The target is 50S ribosomal protein L25 from a Chlamydiota bacterium, possibly just one domain of it: MKLNASTCSRESKRDIKLMKLDGFIPAIIYKKGEASHKIRILKKEFEAHLRHIEKGHLATTVFTVHMNGKDEKMIVKGIEYTKTTYEVLHIDFQPLTEGHIKVRVPVVLLGEKDCEAVKAGFSLKQAKRFIRVEAPVKHIPAKFEINVRSLQPREKVRVADLQKEAHVRILAADNELIVTASK

The starting design is a 71-residue minibinder: SEEEREELLQLLRDLLRDIEEAGFEEEFAEEIEEIEQMIEEIEEGEDNFNEYDIMVYEIMTAFQARKNASQ

In silico complex, binder last:
């Protein structure tokens, strides 16, 4: 997901207003130990990418920010928007090389159509659609995938059943339910 | 801040009301569960509002797109 960016000045409210009228979104790049790097990105490019991101996946989507002939991979750390029209006002980016973040990671079920419990007349109940984690940005998983093909009637998948990743701290209790097959 | 907490809670409650008034409860059942979960977490003292704002933005834009498609 490529975004073309350039440095920008934000010395006045007029500068910001003109930038937005010209079809740009003001943004910053967060880097530890440095002043925030002020940039602008094209609104149309960002909005076009949003149409191809599955709902719930924006926070774990990696963008390639192109600036000064170089590419850098980043995630959206924060977003400001109008409460009335939901227009994006400002974006905070965090490079994959920079620090830790807490983020909600989507949980995707695989093999639902072929699930043994579903074939036996049971329904899948997904209690957690997101699992919150803390990790270095570069180690944030895009999603947790849970294969339910072999899930038996009344069987449960819990947070403790997730594959442990080095550097990824799951912020949910081990006994919390993720998905079960129930009537 | 407490002001940010109350603003976000009001936004989430308004979003739930708007989905119900549009008649999209079944279509947005997953989003409703997510909103309710966020409300519980925020009421219990969670204060990382950046991650909630990202999720709210995604839900709101999906809801707005659905409303526009129905007209």

The site on the target combines a hydrophobic patch (Leu50, Leu58, Val76, Ile79), a loop around Gly56, and Phe130 with its basic neighbors Arg104, Arg129 and Arg132. All structures and outcomes here are computed, and none comes from a binding experiment. Each design edits the current lead, initially the starting sequence. Edited residues always belong to the binder.

## Design 1

Leu11 touches target Lys83, Ile54 sits in the hydrophobic patch, and Met55 meets target Arg104 and Phe130. What does L11N/I54M/M55I do?

Prediction: The calculation strongly disfavors it. Met54 reaches further, to target Lys77 and Gly78, Ile55 keeps the same partners, and Asn11 nearly loses contact. Side-chain shape may matter more than reach.

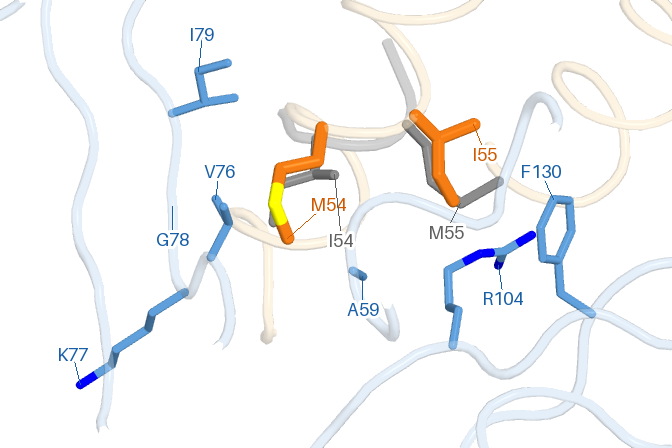
I54M/M55I near target Val76, Ile79 and Phe130, with old side chains gray, new ones orange and target residues blue. These views use one predicted model apiece and draw its polar contacts as dashes; the text follows the consensus of the predictions, so the two can differ.

## Design 2

Glu51 forms a salt bridge with target Arg132, Tyr52 grazes target Arg104, and Tyr57 spans the patch. How does E51S/Y52H/Y57L fare?

Prediction: It underperforms badly in silico. Ser51 loses the bridge, and Leu57 retains only target Ile79 and Tyr81. Losing both a charge and a broad ring probably contributes.

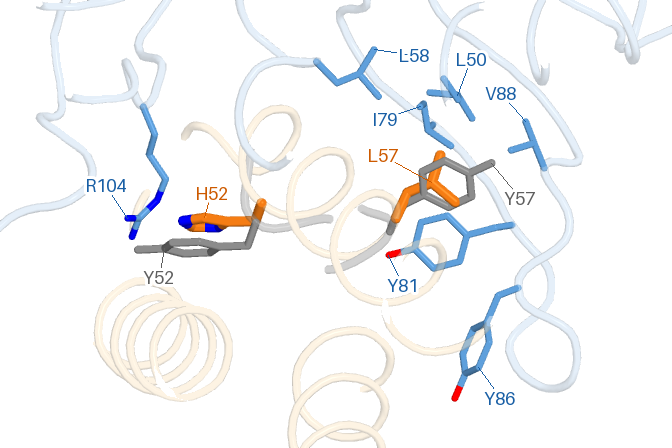
Y57L/Y52H with target Leu50, Ile79, Tyr81 and Arg104.

## Design 3

On helix 1, Glu7 has no lasting contact, while Leu11 rests against target Lys83. What happens when E7D/L11V shortens both?

Prediction: The pair is predicted to be helpful and becomes the current lead. Val11 still touches target Lys83, and Asp7 stays unengaged. Elsewhere, binder Asp18 gains a hydrogen bond to target Tyr86 and binder Asn48 meets target Arg132, so the benefit may be indirect.

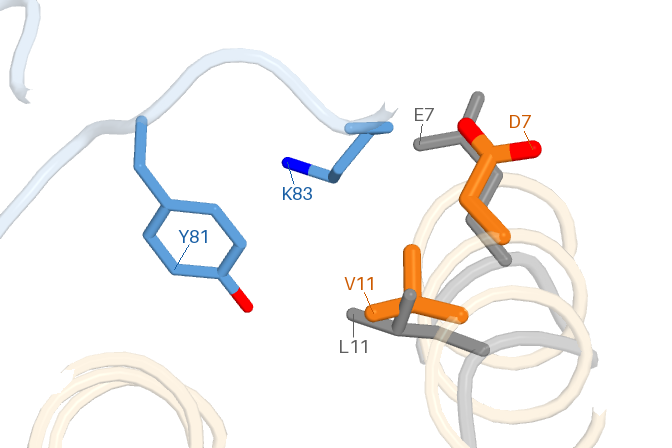
L11V/E7D with target Tyr81 and Lys83.

## Design 4

On helix 3, Asp53 hydrogen-bonds to target Tyr81, and Tyr57 reaches across to target Phe46 and Leu50. What follows from D53G/Y57H?

Prediction: It is expected to destabilize the complex greatly. Gly53 loses the bond, and His57 no longer reaches Phe46 or Leu50. A smaller, more polar ring likely covers the patch poorly, and glycine may loosen the helix.

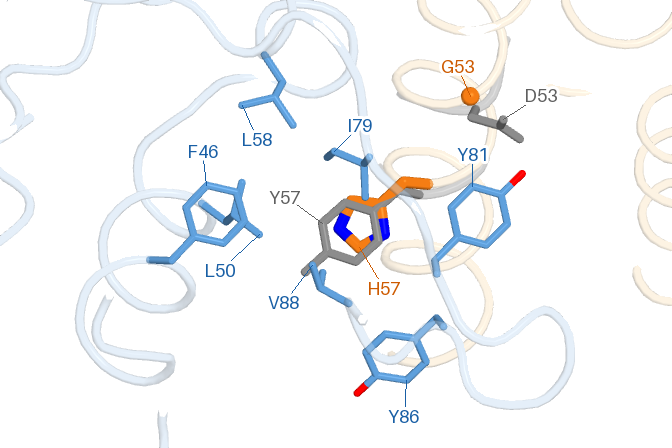
Y57H/D53G among target Phe46, Leu50, Ile79 and Tyr81.

## Design 5

Val11 contacts target Lys83, and the binder loop's Glu46 brushes target Arg132. How does the more hydrophobic V11I/E46L compare?

Prediction: It is heavily disfavored by the calculation. The binder cannot be placed reliably, so contacts offer no explanation.

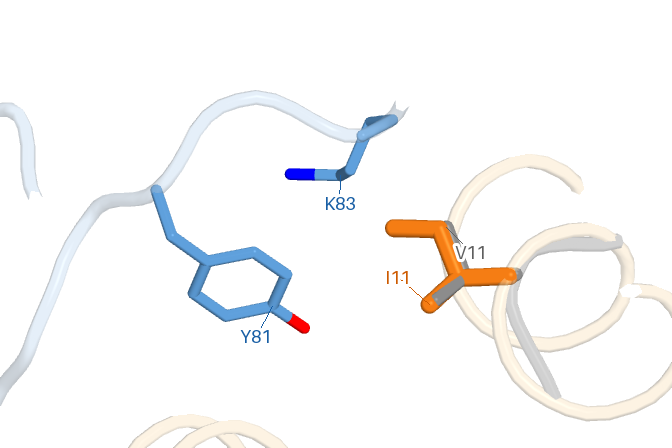
V11I overlaid on the earlier pose, near target Tyr81 and Lys83.

## Design 6

Val11 sits by target Lys83, while Asn48 hydrogen-bonds to target Arg132. What about V11F/N48D?

Prediction: The pair is predicted to be very harmful. Phe11 keeps its partner, but Asp48 loses the bond despite its complementary charge. Binder Asp53 also leaves target Tyr81, suggesting a wider disturbance.

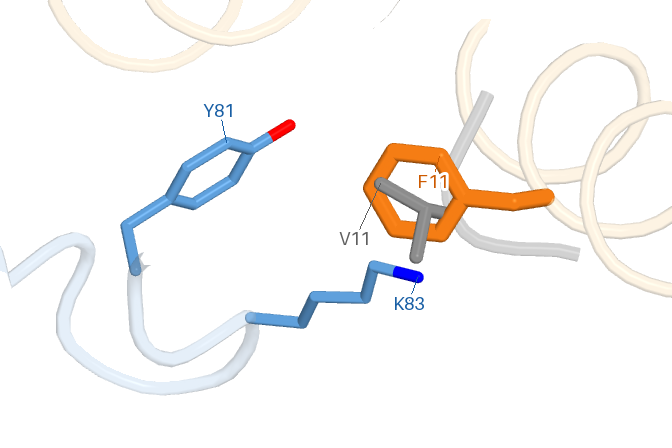
V11F beside target Tyr81 and Lys83.

## Design 7

Glu31 pairs with target Lys55, Glu51 pairs with target Arg132, and Glu58 hydrogen-bonds to the target backbone from Gly56 to Leu58. How does E31W/E51Q/E58M perform?

Prediction: It underperforms in silico. Trp31 lies against target Lys55 and Gly56, and Gln51 bonds to the backbone of target Arg104, but both salt bridges disappear. Met58 merely touches target Leu58, and its lack of side-chain oxygens for the loop is a plausible cost.

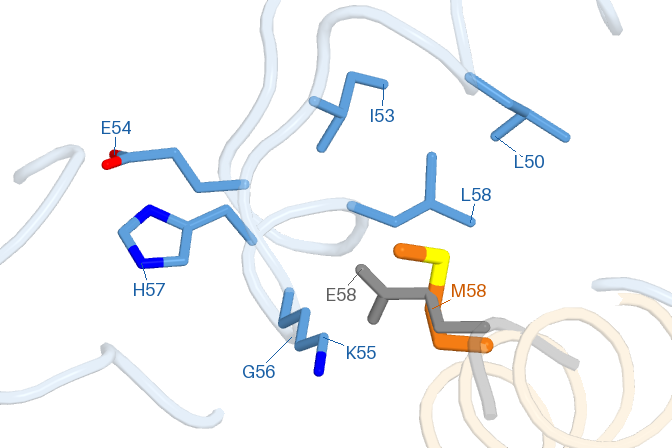
E58M beside target Gly56, His57 and Leu58.

## Design 8

Phe28 skims target Lys55, Glu30 and Glu51 pair with target Arg129 and Arg132, and Ile54 occupies the patch. What does F28P/E30D/E51Y/I54L bring?

Prediction: The calculation sharply disfavors it and finds no dependable placement. Proline could disrupt helix 2, though any of the four edits may contribute.

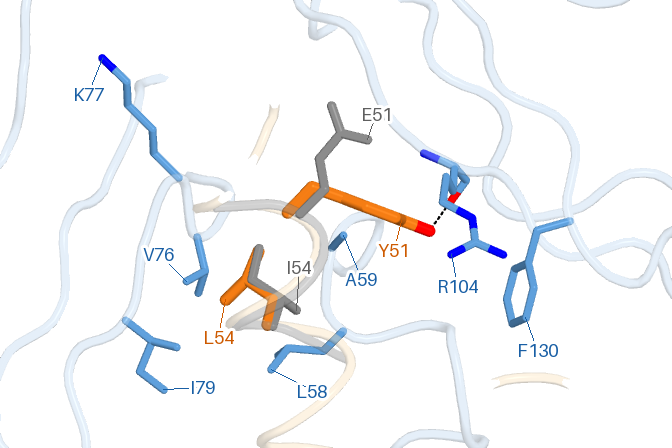
I54L/E51Y with target Leu58, Val76, Arg104 and Phe130.

## Design 9

Phe28 lies at the edge of target Lys55, Tyr57 covers the patch, and Glu58 holds the target's Gly56 loop. What comes of F28D/Y57R/E58L?

Prediction: It is expected to destabilize the complex severely, leaving no trustworthy pose. Putting charge on a hydrophobic surface and hydrocarbon against polar backbone probably mismatches both sites.

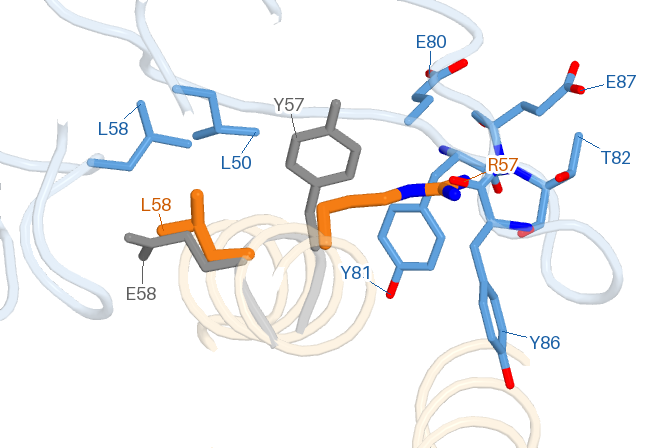
Y57R/E58L overlaid on the earlier pose, near target Leu50, Leu58 and Tyr81.

## Design 10

Glu46 grazes target Arg132, Val56 touches target Tyr81, and Glu58 bonds to the target loop. Where does E46I/V56I/E58Q land?

Prediction: It underperforms by a wide margin in silico, and the binder shifts. Ile46 meets target Lys125 and Ala127, Ile56 meets target Tyr86, and Gln58 bonds to the backbone of target Ile53 and Gly56. Glutamine trades an acceptor for a donor, which may encourage this different arrangement.

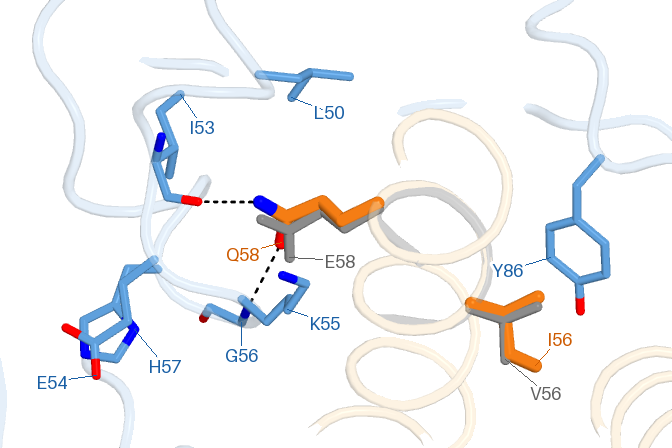
E58Q/V56I near target Ile53, Gly56 and Tyr86, with the old binder overlaid on the new pose.

## Design 11

Glu34 forms a salt bridge with target Arg104, Glu46 brushes target Arg132, and Asp53 bonds to target Tyr81. What if E34N/E46A/D53Y removes all three charges?

Prediction: The set is predicted to be harmless but no advance, so the current lead stays. Asn34 hydrogen-bonds to target Arg104, and Tyr53 uses its backbone to bond to target Tyr81. These substitutes may offset what is lost.

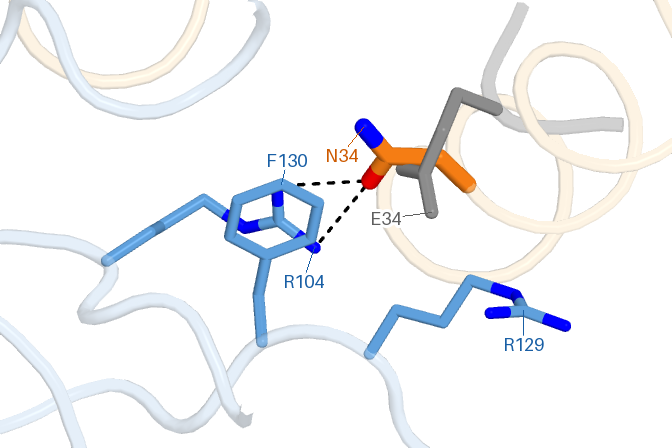
E34N with target Arg104, Arg129 and Phe130.

## Design 12

Asp18 hydrogen-bonds to target Tyr86, which Phe63 only skims. What is the effect of D18Y/F63H?

Prediction: The calculation strongly disfavors it. Neither new ring finds a steady partner, and binder Asn48 releases target Arg132. The local contacts do not explain so large a drop.

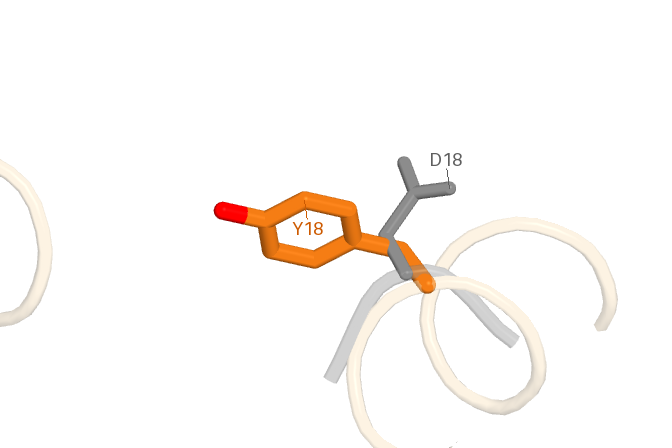
D18Y with the old binder overlaid on the new pose and no target residue near enough to draw.

## Design 13

Glu30 and Glu34 pair with target Arg129 and Arg104, and Val56 leans on target Tyr81. How does E30L/E34Q/V56A do?

Prediction: It is predicted to be harmful. Leu30 and Gln34 stay in contact without their salt bridges, and Ala56 hardly reaches target Tyr81. Weaker charge pairing with the arginines may be part of the cost.

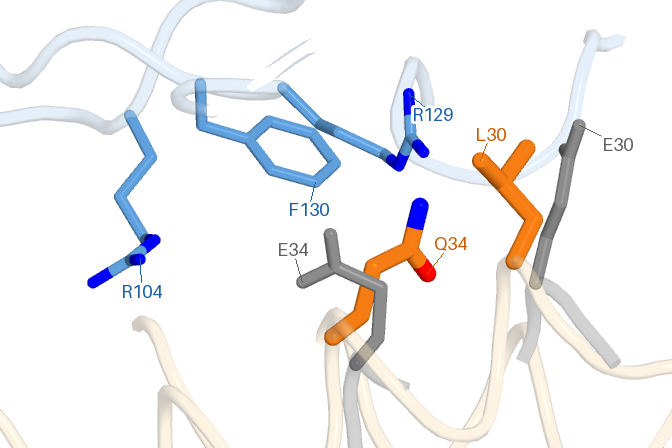
E34Q/E30L facing target Arg104, Arg129 and Phe130.

## Design 14

Glu51 pairs with target Arg132, and Ile54 nestles in the patch. Tyr52 and Phe63 lightly touch target Arg104 and Tyr86. What does E51L/Y52D/I54A/F63Y change?

Prediction: It greatly underperforms in silico. Asp52 and Tyr63 make fuller contact, but Leu51 disengages and Ala54 loses target Val76 and Gly78. Gains at the edge probably cannot repay a lost bridge and an underfilled patch.

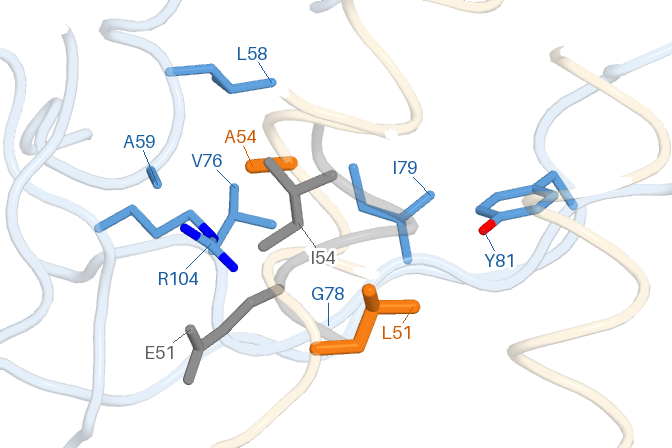
I54A/E51L with target Leu58, Val76, Gly78 and Arg104.

## Design 15

Asp18 and Asn48 hydrogen-bond to target Tyr86 and Arg132, while Glu31 pairs with target Lys55. How does D18I/E31W/N48H compare?

Prediction: It is favored by the calculation and becomes the current lead. Ile18 has no steady contact, Trp31 covers target Lys55 and Gly56, and His48 preserves the bond to target Arg132. The broad indole may suit lysine's hydrocarbon stem, although its contribution is not isolated and it also appears in the disfavored Design 7.

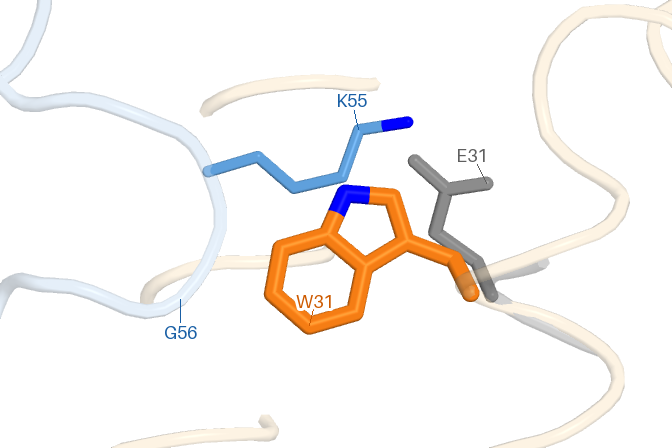
E31W against target Lys55 and Gly56.

## Design 16

Glu30 pairs with target Lys55 and Arg129, Glu34 touches target Phe130, Asp53 bonds to target Tyr81, and Phe63 has no regular partner. What results from E30Q/E34D/D53K/F63Y?

Prediction: It is predicted to stabilize the complex and takes over as the current lead. Lys53 forms a salt bridge with target Glu80 while its backbone bonds to target Tyr81. Asp34 pairs with target Arg129, which Gln30 still touches, and Tyr63 remains free. Better charge matching is a plausible reason, though no single edit can claim it.

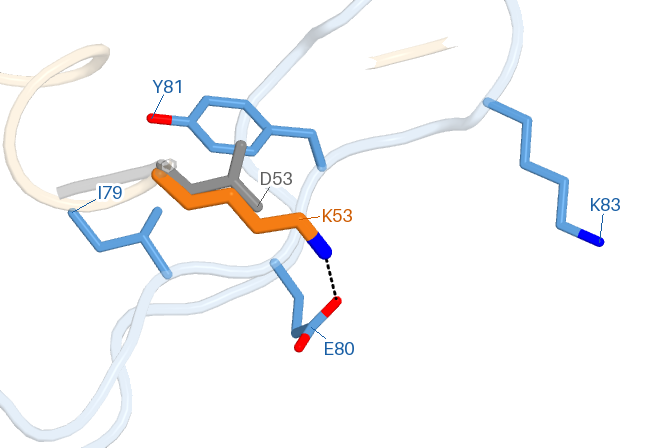
D53K with target Ile79, Glu80, Tyr81 and Lys83.

## Design 17

Asp34 and His48 engage target Arg129 and Arg132, and Ile54 contacts target Leu58, Ala59, Val76 and Gly78. What happens with D34R/H48F/I54H?

Prediction: The combination is predicted to be very harmful, and its placement is uncertain. Arginine facing arginine, a lost hydrogen-bonding group and a polar ring in the patch are all possible causes.

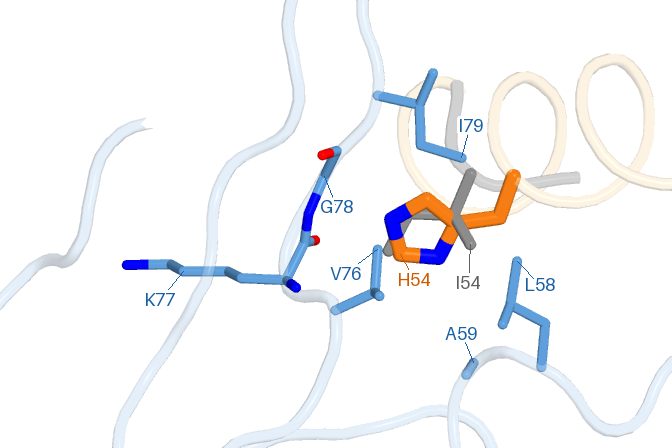
I54H among target Leu58, Ala59, Val76 and Gly78.

## Design 18

Val56 grazes target Tyr81, Glu58 bonds to the backbone of target Gly56, and Thr61 rests on target Leu50. How does V56L/E58S/T61A fare?

Prediction: The calculation heavily disfavors it. Leu56 remains marginal, Ser58 loses the bond, and Ala61 loses contact. Serine and alanine are probably too short here.

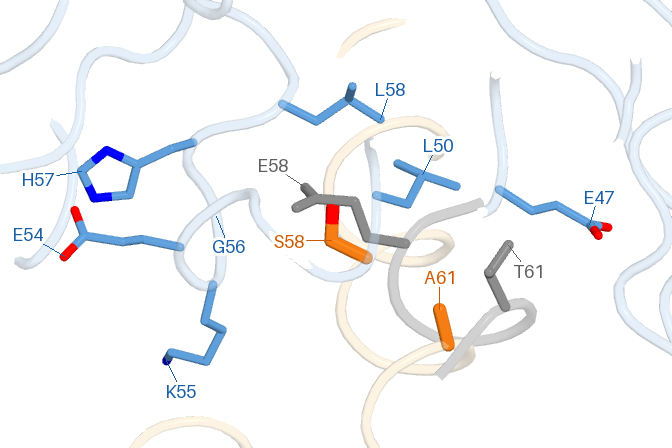
E58S/T61A near target Leu50, Gly56 and Leu58.

## What the predictions favor

The overall best is Design 16, which carries forward the edits of Designs 3 and 15 and far outperforms the start in silico: SEEEREDLLQVLRDLLRIIEEAGFEEEFAQWIEDIEQMIEEIEEGEDHFNEYKIMVYEIMTAYQARKNASQ

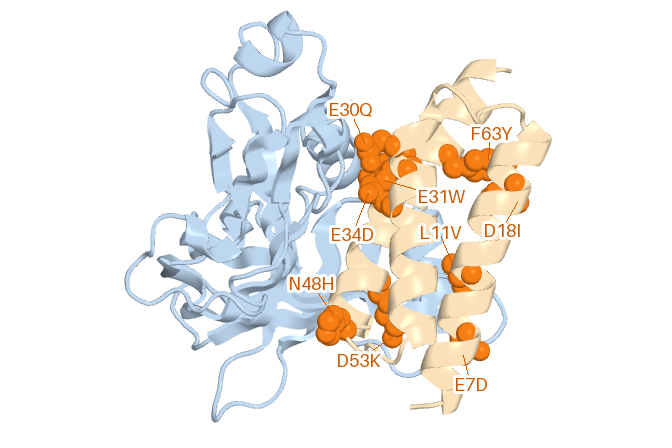
The final complex, with the target pale blue, the binder pale orange and side chains that differ from the start as orange spheres.

Binder helix 3 carries the modelled interface. The predictions favor a branched hydrophobic side chain at 54 and a large aromatic at 57 to cover the patch, with glutamate at 58 for the target's Gly56 loop and at 51 for target Arg132. Every design altering Glu51, Ile54, Tyr57 or Glu58 underperforms, though each contains several edits.

Around that core, the favored combination places tryptophan at 31 against target Lys55, an acid on helix 2 near target Arg129, a hydrogen-bonding residue at 48 by target Arg132, and lysine at 53 opposite target Glu80. It also keeps a compact valine at 11.

The calculations argue against shrinking the hydrophobic anchors, making them polar, or removing the carboxylate that holds the target loop. Extra peripheral contacts do not appear to make up for those losses.